# Mutating an antibody Fv against a DUF3870 protein

The target was a DUF3870 domain-containing protein from Eubacteriales. The site was a largely helical surface of charged, polar and hydrophobic side chains, running into the C-terminal tail.

Target sequence: MKTYSEDTVYFISYAKLPMEISAANMHKVVGVGLVINRNTGVIEDSSCTLITEEARSFLKQLIVGHNLHEEGIEPLIEKIKCRFHGLSQKAICVALKGTYDRYVIWKNEMTTK

Starting Fv: VH: EVQLVESGGGLIQPGGSLRLSCVVSGFNNEVRIISWIRQAPGKGLEWVSVIISPTYTLYADSVKGRFTISRDSSQNTLYLQMNSLRAEDTAVYYCARIRRKGSAWGQGTLVTVSS VL: DIQMTQSPSPLSASVGDRVTITCQASQDLLNKQNWYQQKPGKAPKLLIHDTSKLAAGVPSRFSGSGSGTDFTFTISSLQPEDIATYYCQQRNFLQNTFGGGTKVEIK

Computed backbone of the complex, before any changes:
């Protein structure tokens, strides 16, 4: 069972998959969740709603360890575009950007200075 | 502490274009949500634009379609590309970091749109 | 855009007077409403955040109150150094819009 320190927070966003990916379900979504250390900006864990374990594990390896405070989101998006060539790539990037945006908006509200 | 320095202002004719820069420093492992705010001579403050991320930007109705906010890959320089300038765009342009309990502002850069 | 309507504008008062400025928003701000002071040639200075909380170093003669869409800024006893323009601002939406400002002058 994985535990997360008191310094971490969780954010998630969803994006629609292209209709070509889900012929039987026109409204499928993919979610990308991030466990973020709010003091360091490091992503400590991630999850996604992809069906196959290999896809989930591969994306996790690309995502975990990235520093959102120092690097922003774009280097991570480019890494995914370069290395993850599934039909869900665009939806994953949209969801990831949404999760990032929600985190930075939340973090901007939480500072004491 | 956080410092912001605007540059790129000047005199331009109506219909012209101008690009403003805002160099930020003193961010200490922090998120960087930065806004452009302007003030016409003798008038009040007007929010213009904010950048959350390269793909999440917002604009005041008065500048939509004419102005574009962006940020370089280092996140240390913001830009405001101003096209189709009008006389009513004449103002001092500030970049600012607006937080819950405080704000940091640059000194401003003057843009004058006049024939 | 969220509309922020301030009144009065302008305002004249005597030293020692209680000064009241109001601000009305076009939508509920969930207490995420600020007051700024701006003196000529200077950047705005935050006085009140979250409707009623004083920013660091701000004198206690300044106060804020309100809820929802209606907000009030008060100077309990006007001092000569308080001559400035005062702005309400909202932070509930990312379009951090300002009111039109209230210039406070001494009679």
């Amino acid at each position: 069972m994985k535990t997360y320190s008191e310094d971490t927070v969780y954010f998630i966003s969803y994006a629609k998959l292209p209709m070509e990916i889900s012929a039987a379900n026109m409204h499928k979504v993919v979610g990308v969740g991030l466990v973020i250390n709010r003091n360091t900006g490091v992503i400590e864990d991630s999850s996604c709603t992809l069906i196959t374990e290999e896809a989930r594990s591969f994306l996790k390896q690309l995502i975990v360890g990235h520093n959102l405070h120092e690097e922003g989101i774009e280097p991570l998006i480019e890494k995914i575009k370069c290395r993850f060539h599934g039909l869900s790539q665009k939806a994953i990037c949209v969801a990831l950007k949404g999760t990032y945006d929600r985190y930075v908006i939340w973090k901007n509200e939480m500072t004491t200075k | 502490e956080v410092q912001l320095v605007e540059s790129g202002g000047g005199l331009i004719q109506p219909g012209g274009s101008l690009r403003l820069s805002c160099v930020v420093s003193g961010f200490n492992n922090e998120v960087r949500i930065i806004s452009w705010i302007r003030q016409a001579p003798g008038k009040g403050l007007e929010w213009v634009s904010v950048i959350i991320s390269p793909t999440y930007t917002l604009y005041a109705d008065s500048v939509k379609g004419r102005f574009t906010i962006s940020r370089d890959s280092s996140q240390n320089t913001l830009y405001l590309q101003m096209n189709s300038l009008r006389a009513e765009d004449t103002a001092v342009y500030y970049c600012a970091r607006i937080r819950r309990k405080g704000s940091a502002w640059g000194q401003g850069t003057l843009v004058t749109v006049s024939s | 855009d969220i509309q922020m309507t301030q009144s009065p504008s302008p305002l004249s008062a005597s030293v020692g007077d209680r000064v009241t400025i109001t601000c009305q928003a076009s939508q509920d701000l969930l207490n995420k409403q600020n007051w700024y002071q701006q003196k000529p040639g200077k950047a705005p200075k935050l006085l009140i955040h979250d409707t009623s909380k004083l920013a660091a170093g701000v004198p206690s003669r300044f106060s804020g109150s309100g809820s929802g869409t209606d907000f009030t800024f008060t100077i309990s006893s006007l001092q000569p150094e308080d001559i400035a323009t005062y702005y309400c601002q909202q932070r509930n939406f990312l379009q951090n819009t300002f009111g039109g400002g209230t210039k406070v002058e001494i009679k």

All structures and binding outcomes here were predicted by computation, and none was measured. Binder residues are marked VH or VL, and numbering is sequential along each chain rather than following an antibody scheme. Each design was made from the running best, initially the starting Fv, and compared with it.

## 1. VH E30K + K101D

VH E30, in CDR-H1, only grazed target H69, while VH K101, in CDR-H3, brushed target T111 and K113. In this binder, the pair boosted predicted binding and was carried forward.

VH K30 hydrogen-bonded to the backbone of target H69 and E70 and lay against E71. VH D101 met target T111 and hydrogen-bonded to T112. Nearby, VH V31 gained contact with target L68, H69 and Y100, though VH N29 lost some hydrogen bonding. Each charge reversal plausibly suited its surroundings, acidic around target E70 and basic at K113, but their contributions could not be separated.

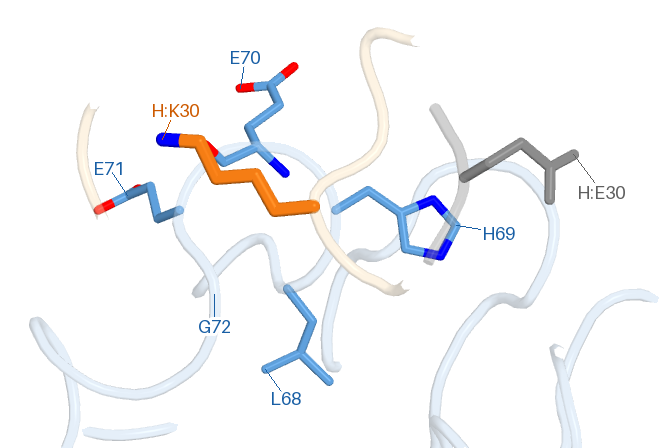
VH E30K beside target H69, E70 and E71, with the old side chain in gray overlaid on the new pose, the new one in orange and target residues in blue. Each close-up shows one of several predicted models, with close polar atoms joined by dashes; a bond that most other predictions lack is treated as absent in the text.

## 2. VH I52V

VH I52, in CDR-H2, rested against target D101, V104 and I105. With I52V, the binder was predicted to grip the target about the same, so isoleucine stayed.

Valine kept target D101 and V104 but no longer reached I105, suggesting that the extra methyl group mattered little.

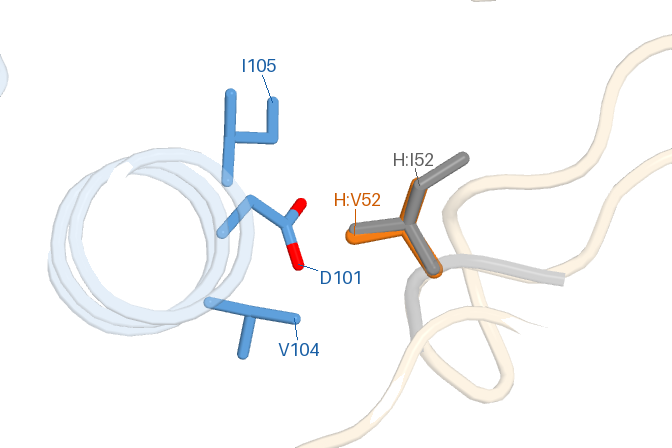
VH I52V with target D101, V104 and I105.

## 3. VH T55S + VL F93V

VH T55, in CDR-H2, leaned on target K97, while VL F93, in CDR-L3, made no consistent contact. Compared with the running best, these mutations produced tighter predicted binding, and both were kept.

VH S55 only skimmed target K97 and D101, and VL V93 stayed off the target. The contacts did not explain the gain.

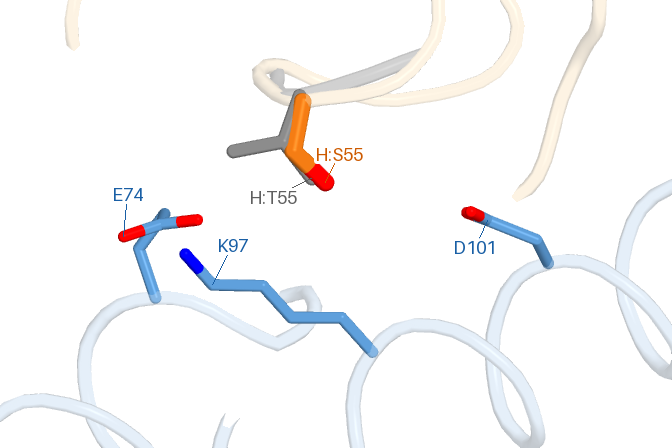
VH T55S with target E74, K97 and D101.

## 4. VH Y56R + D101L

VH Y56, in CDR-H2, lay against target D101, and the binder's own VH D101 held target T111 and T112. Once these mutations were introduced, the Fv became a far weaker binder in the prediction, and they were dropped.

VH R56 still touched target D101, but VH L101 let go of the tail, and the backbone of VH I98 lost its hydrogen bond to target N108. A leucine side chain cannot hydrogen-bond as aspartate does, a likely cost, though the arginine may have contributed.

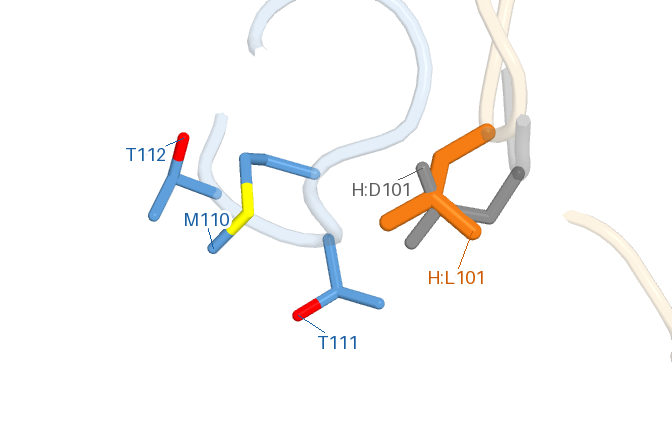
VH D101L with target M110, T111 and T112.

## 5. VH I33L + I52R

VH I33, in CDR-H1, sat on target V104, I105 and N108, and VH I52 on target D101 and V104. When the pair was applied, predicted binding went down sharply, and the running best stood.

No reliable pose emerged. Arginine may have been too long and polar for this hydrophobic patch, or leucine the wrong shape.

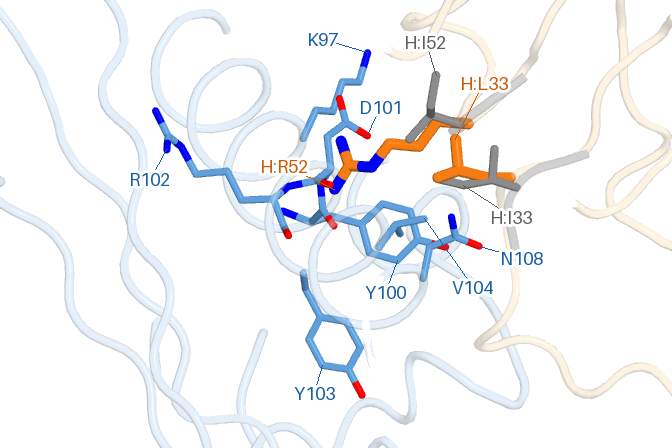
VH I33L + I52R laid onto the earlier pose, near target D101, V104 and N108.

## 6. VH N29I + I98L

VH N29 touched target H69, and the backbone of VH I98 hydrogen-bonded to target N108. With both mutations in place, the target was predicted to be engaged far worse than by the running best, so neither was kept.

VH I29 came away from the target, VH L98 only grazed target N108, and VH K30 lost its backbone bond to target H69. VH V31 also left target V104, so a rearranged CDR-H1 was probably part of the cost.

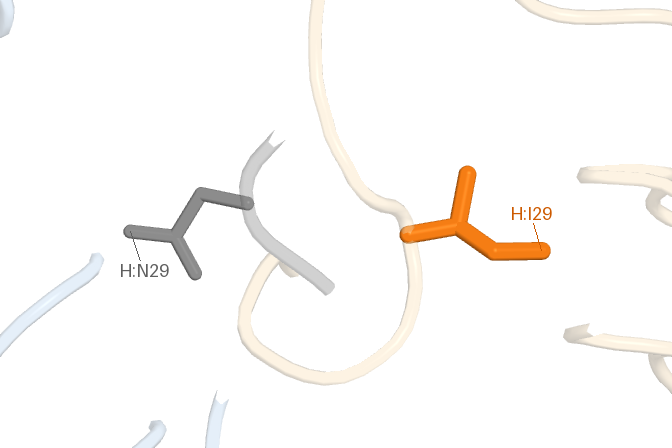
VH N29I, with the old binder laid onto the new pose and no target residue near enough to draw.

## 7. VH S53R + R100Y

VH S53 lay against target Y100 and hydrogen-bonded to target D101. VH R100 made a backbone hydrogen bond with target N108 and touched E109. In this binder, the pair greatly reduced predicted binding and was discarded.

The Fv could not be placed with confidence. Arginine may have overfilled the serine's space, while tyrosine removed a positive charge beside acidic target E109.

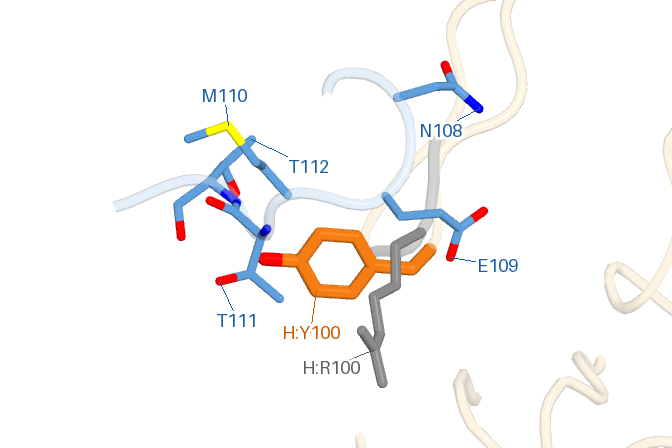
VH R100Y laid onto the earlier pose, near target N108, E109 and M110.

## 8. VH N28F + S55G

VH N28 brushed target H69, and VH S55 lightly touched target K97 and D101. With these mutations, the binder was predicted to grip the target worse, and the design was set aside.

VH F28 found no steady partner, and VH G55 just reached target E74. The pose shifted, making new contacts with target Y100 and N108 but costing VH N29 and K30 their hold on target H69. Either added bulk in CDR-H1 or a more flexible CDR-H2 could have caused the shift.

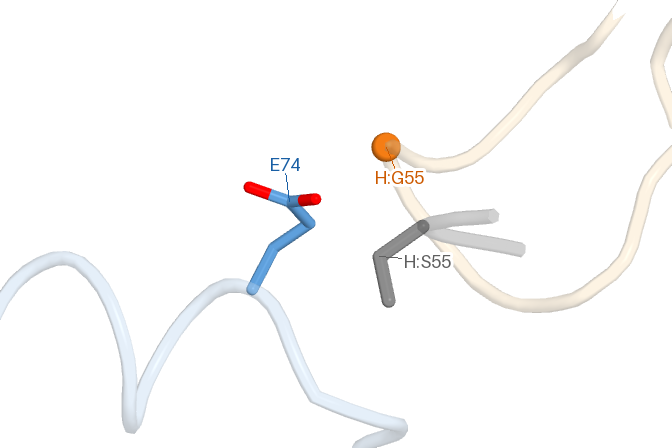
VH S55G near target E74, with the old binder laid onto the new pose.

## 9. VH S53K + Y56R

VH S53 and Y56 both contacted target D101, and the serine also met target Y100. Compared with the running best, the pair produced far looser predicted binding and was not retained.

In a different pose, VH R56 formed salt bridges with target E74 and D101 but came close to positively charged K97, while VH K53 scarcely reached target Y100. The salt bridges apparently could not make up for the original fit.

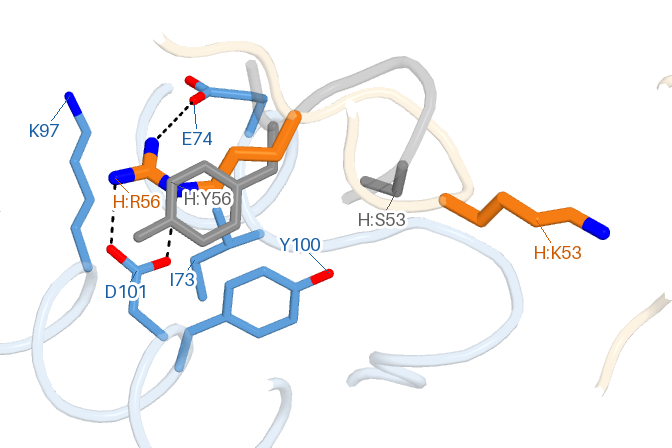
VH S53K + Y56R near target E74, K97, Y100 and D101, with the old binder laid onto the new pose.

## 10. VH I33Y + R100S

VH I33 covered target V104, I105 and N108, and VH R100 engaged target N108 and E109. Once mutated, the Fv became a much weaker binder in the model, leaving the running best unchanged.

The Fv docked differently. VH Y33 kept target I105 and N108 but lost V104, and VH S100 hydrogen-bonded to target E109. The ring may have been too large for the patch, and losing the arginine's charge may also have hurt.

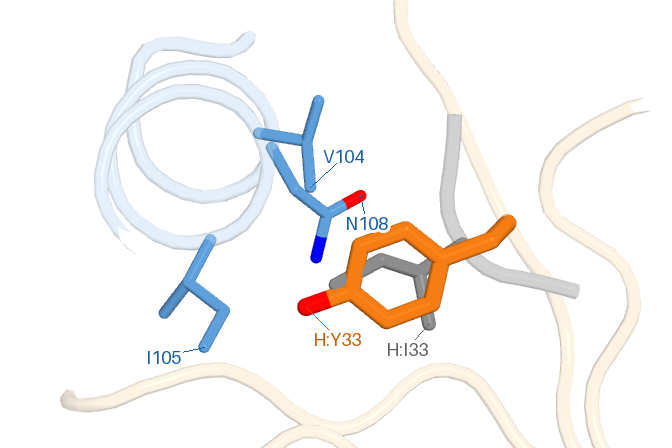
VH I33Y with target V104, I105 and N108.

## 11. VH R32Q + R97F

VH R32, in CDR-H1, grazed target V104, and VH R97, in CDR-H3, had no stable contact. When these mutations were applied, computed binding fell steeply, and both were dropped.

VH F97 rested on target N108 and VH Q32 brushed it, while VH V31 lost target Y103. These modest changes did not explain so large a fall; perhaps VH R97 supported the shape of its loop.

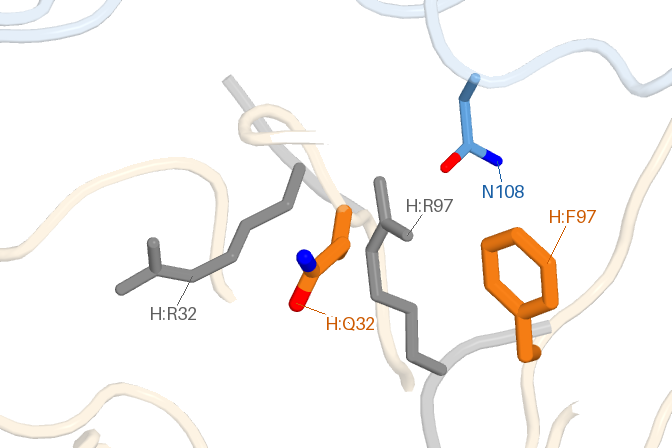
VH R32Q + R97F with target N108.

## 12. VH K30E + D101E

VH K30 made a backbone hydrogen bond with target H69 and lay along E70 and E71, while VH D101 held target T111 and T112. With the glutamates in place, the target was predicted to be engaged worse than by the running best, which stood.

VH E30 merely skimmed target H69, and VH E101 touched target T111 without bonding to T112. Repulsion from the target's glutamates and an overlong side chain at the tail were both plausible causes.

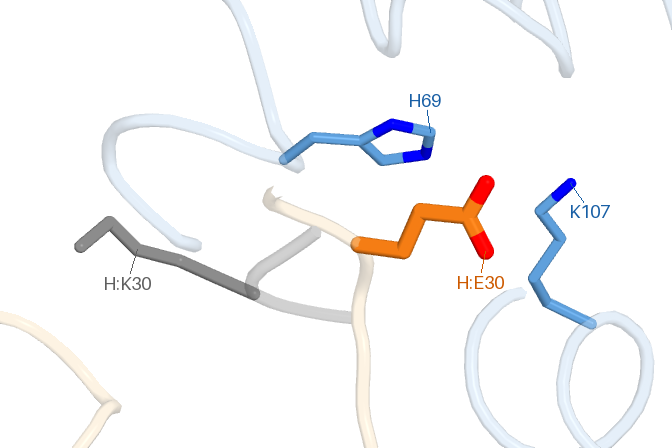
VH K30E near target H69 and K107, with the old binder laid onto the new pose.

## 13. VH I52N + S53R

VH I52 contacted target D101 and V104, and VH S53 target Y100 and D101. In this binder, the pair severely reduced predicted binding and was discarded.

There was no dependable pose to inspect. The loss probably reflected a polar residue on the hydrophobic patch, a long side chain in the serine's place, or both.

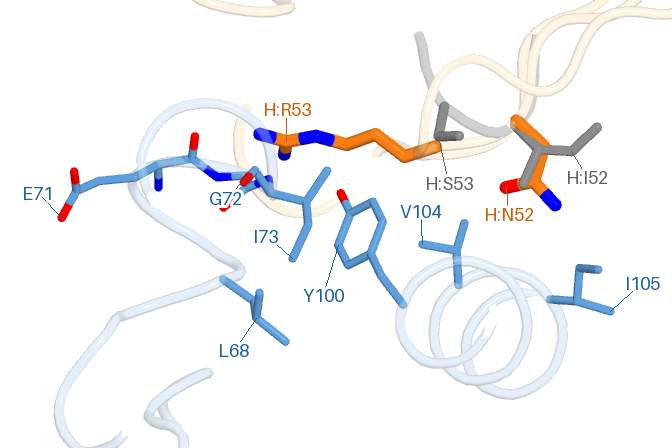
VH I52N + S53R laid onto the earlier pose, near target I73, Y100, V104 and I105.

## 14. VH K30T

VH K30 tied CDR-H1 to target H69, E70 and E71. With K30T alone, the binder was predicted to grip the target far worse, so lysine stayed.

The pose was uncertain, but this design isolated the position. Lysine's reach and charge probably suited the acidic patch, and β-branched threonine may also have disturbed the backbone pairing with target H69.

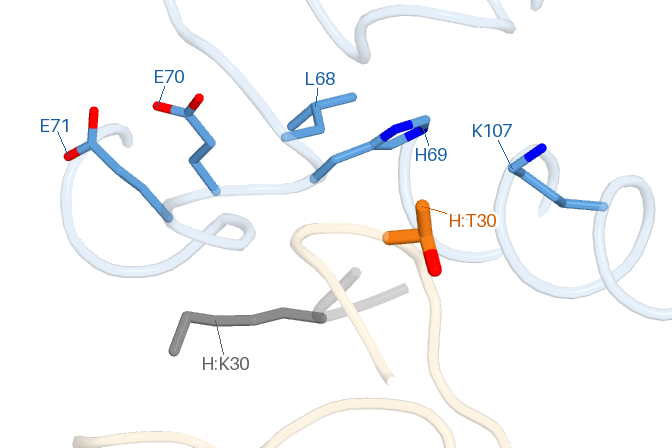
VH K30T laid onto the earlier pose, near target H69, E70 and E71.

## 15. VH R32Y

VH R32 made only glancing contact with target V104. Compared with the running best, R32Y produced tighter predicted binding and was carried forward.

Tyrosine touched target V104 just as lightly, and VH D101 lost its hydrogen bonds to target T112, so the contacts did not account for the gain. The ring may have helped to organize CDR-H1.

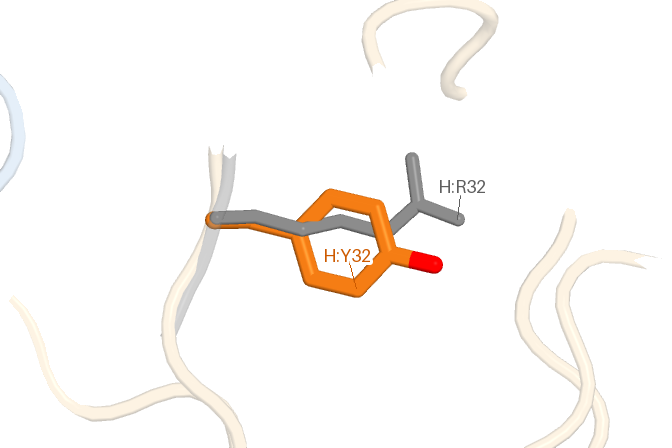
VH R32Y, with no target residue near enough to draw.

## 16. VH G102D + VL R91L

VH G102, in CDR-H3, had no persistent contact, while VL R91, in CDR-L3, formed a salt bridge with target E109. Once the pair was introduced, the Fv became a tighter binder in the prediction, and both mutations were kept.

VH D102 settled against target T111, VL L91 left the interface, and VH V31 and R99 gained contacts with target N108. Target E109 was salt-bridged to VH R100 and VL K32 in this design, which may explain why VL R91 could be spared. Neither mutation was tested alone.

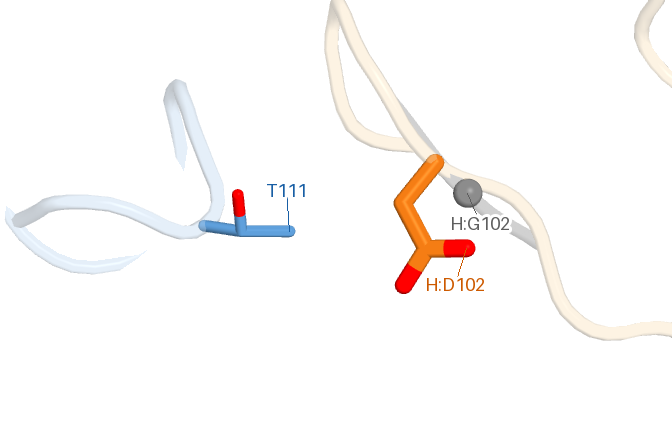
VH G102D with target T111.

## The resulting Fv and its interface

Design 16 was the overall best, with a confidently modelled interface and far better predicted binding than the start. It carried VH E30K + R32Y + T55S + K101D + G102D and VL R91L + F93V.

Final Fv: VH: EVQLVESGGGLIQPGGSLRLSCVVSGFNNKVYIISWIRQAPGKGLEWVSVIISPSYTLYADSVKGRFTISRDSSQNTLYLQMNSLRAEDTAVYYCARIRRDDSAWGQGTLVTVSS VL: DIQMTQSPSPLSASVGDRVTITCQASQDLLNKQNWYQQKPGKAPKLLIHDTSKLAAGVPSRFSGSGSGTDFTFTISSLQPEDIATYYCQQLNVLQNTFGGGTKVEIK

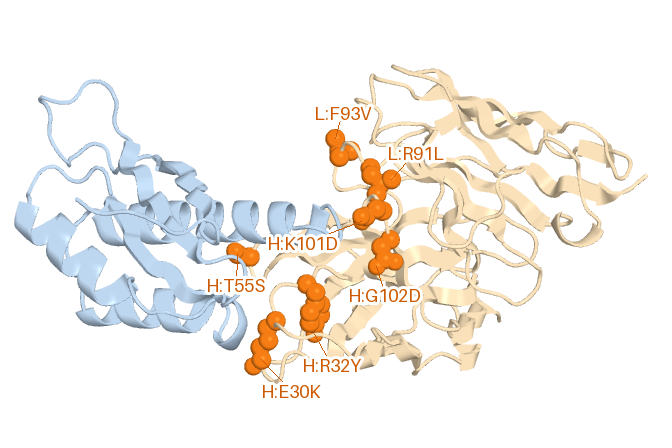
The whole final complex, with the target in pale blue, the binder in pale orange and side chains that differ from the start as orange spheres.

The predictions favored an interface carried mainly by VH. At one end, lysine at VH 30 met the acidic edge beside target H69. In the middle, aliphatic side chains at VH 31, 33 and 52 covered the patch around target V104 and I105, with valine serving about as well as isoleucine at VH 52. A small hydrogen-bonding serine at VH 53 and tyrosine at VH 56 met target D101, and tyrosine was preferred to arginine at VH 32 despite little contact.

At the other end, the favored design placed VH R97 and R99 at target N108, positive VH R100 and VL K32 at target E109, and short, polar aspartates at VH 101 and 102 against target T111.

The predictions disfavored threonine at VH 30 most directly. They also went against glutamate there, long basic residues at VH 52, 53 or 56 despite the nearby acids, leucine or glutamate at VH 101, and the replacements tried for VH N29, I33, R97, I98 and R100. Those warnings came from paired mutations, so the blame on any one position remained uncertain.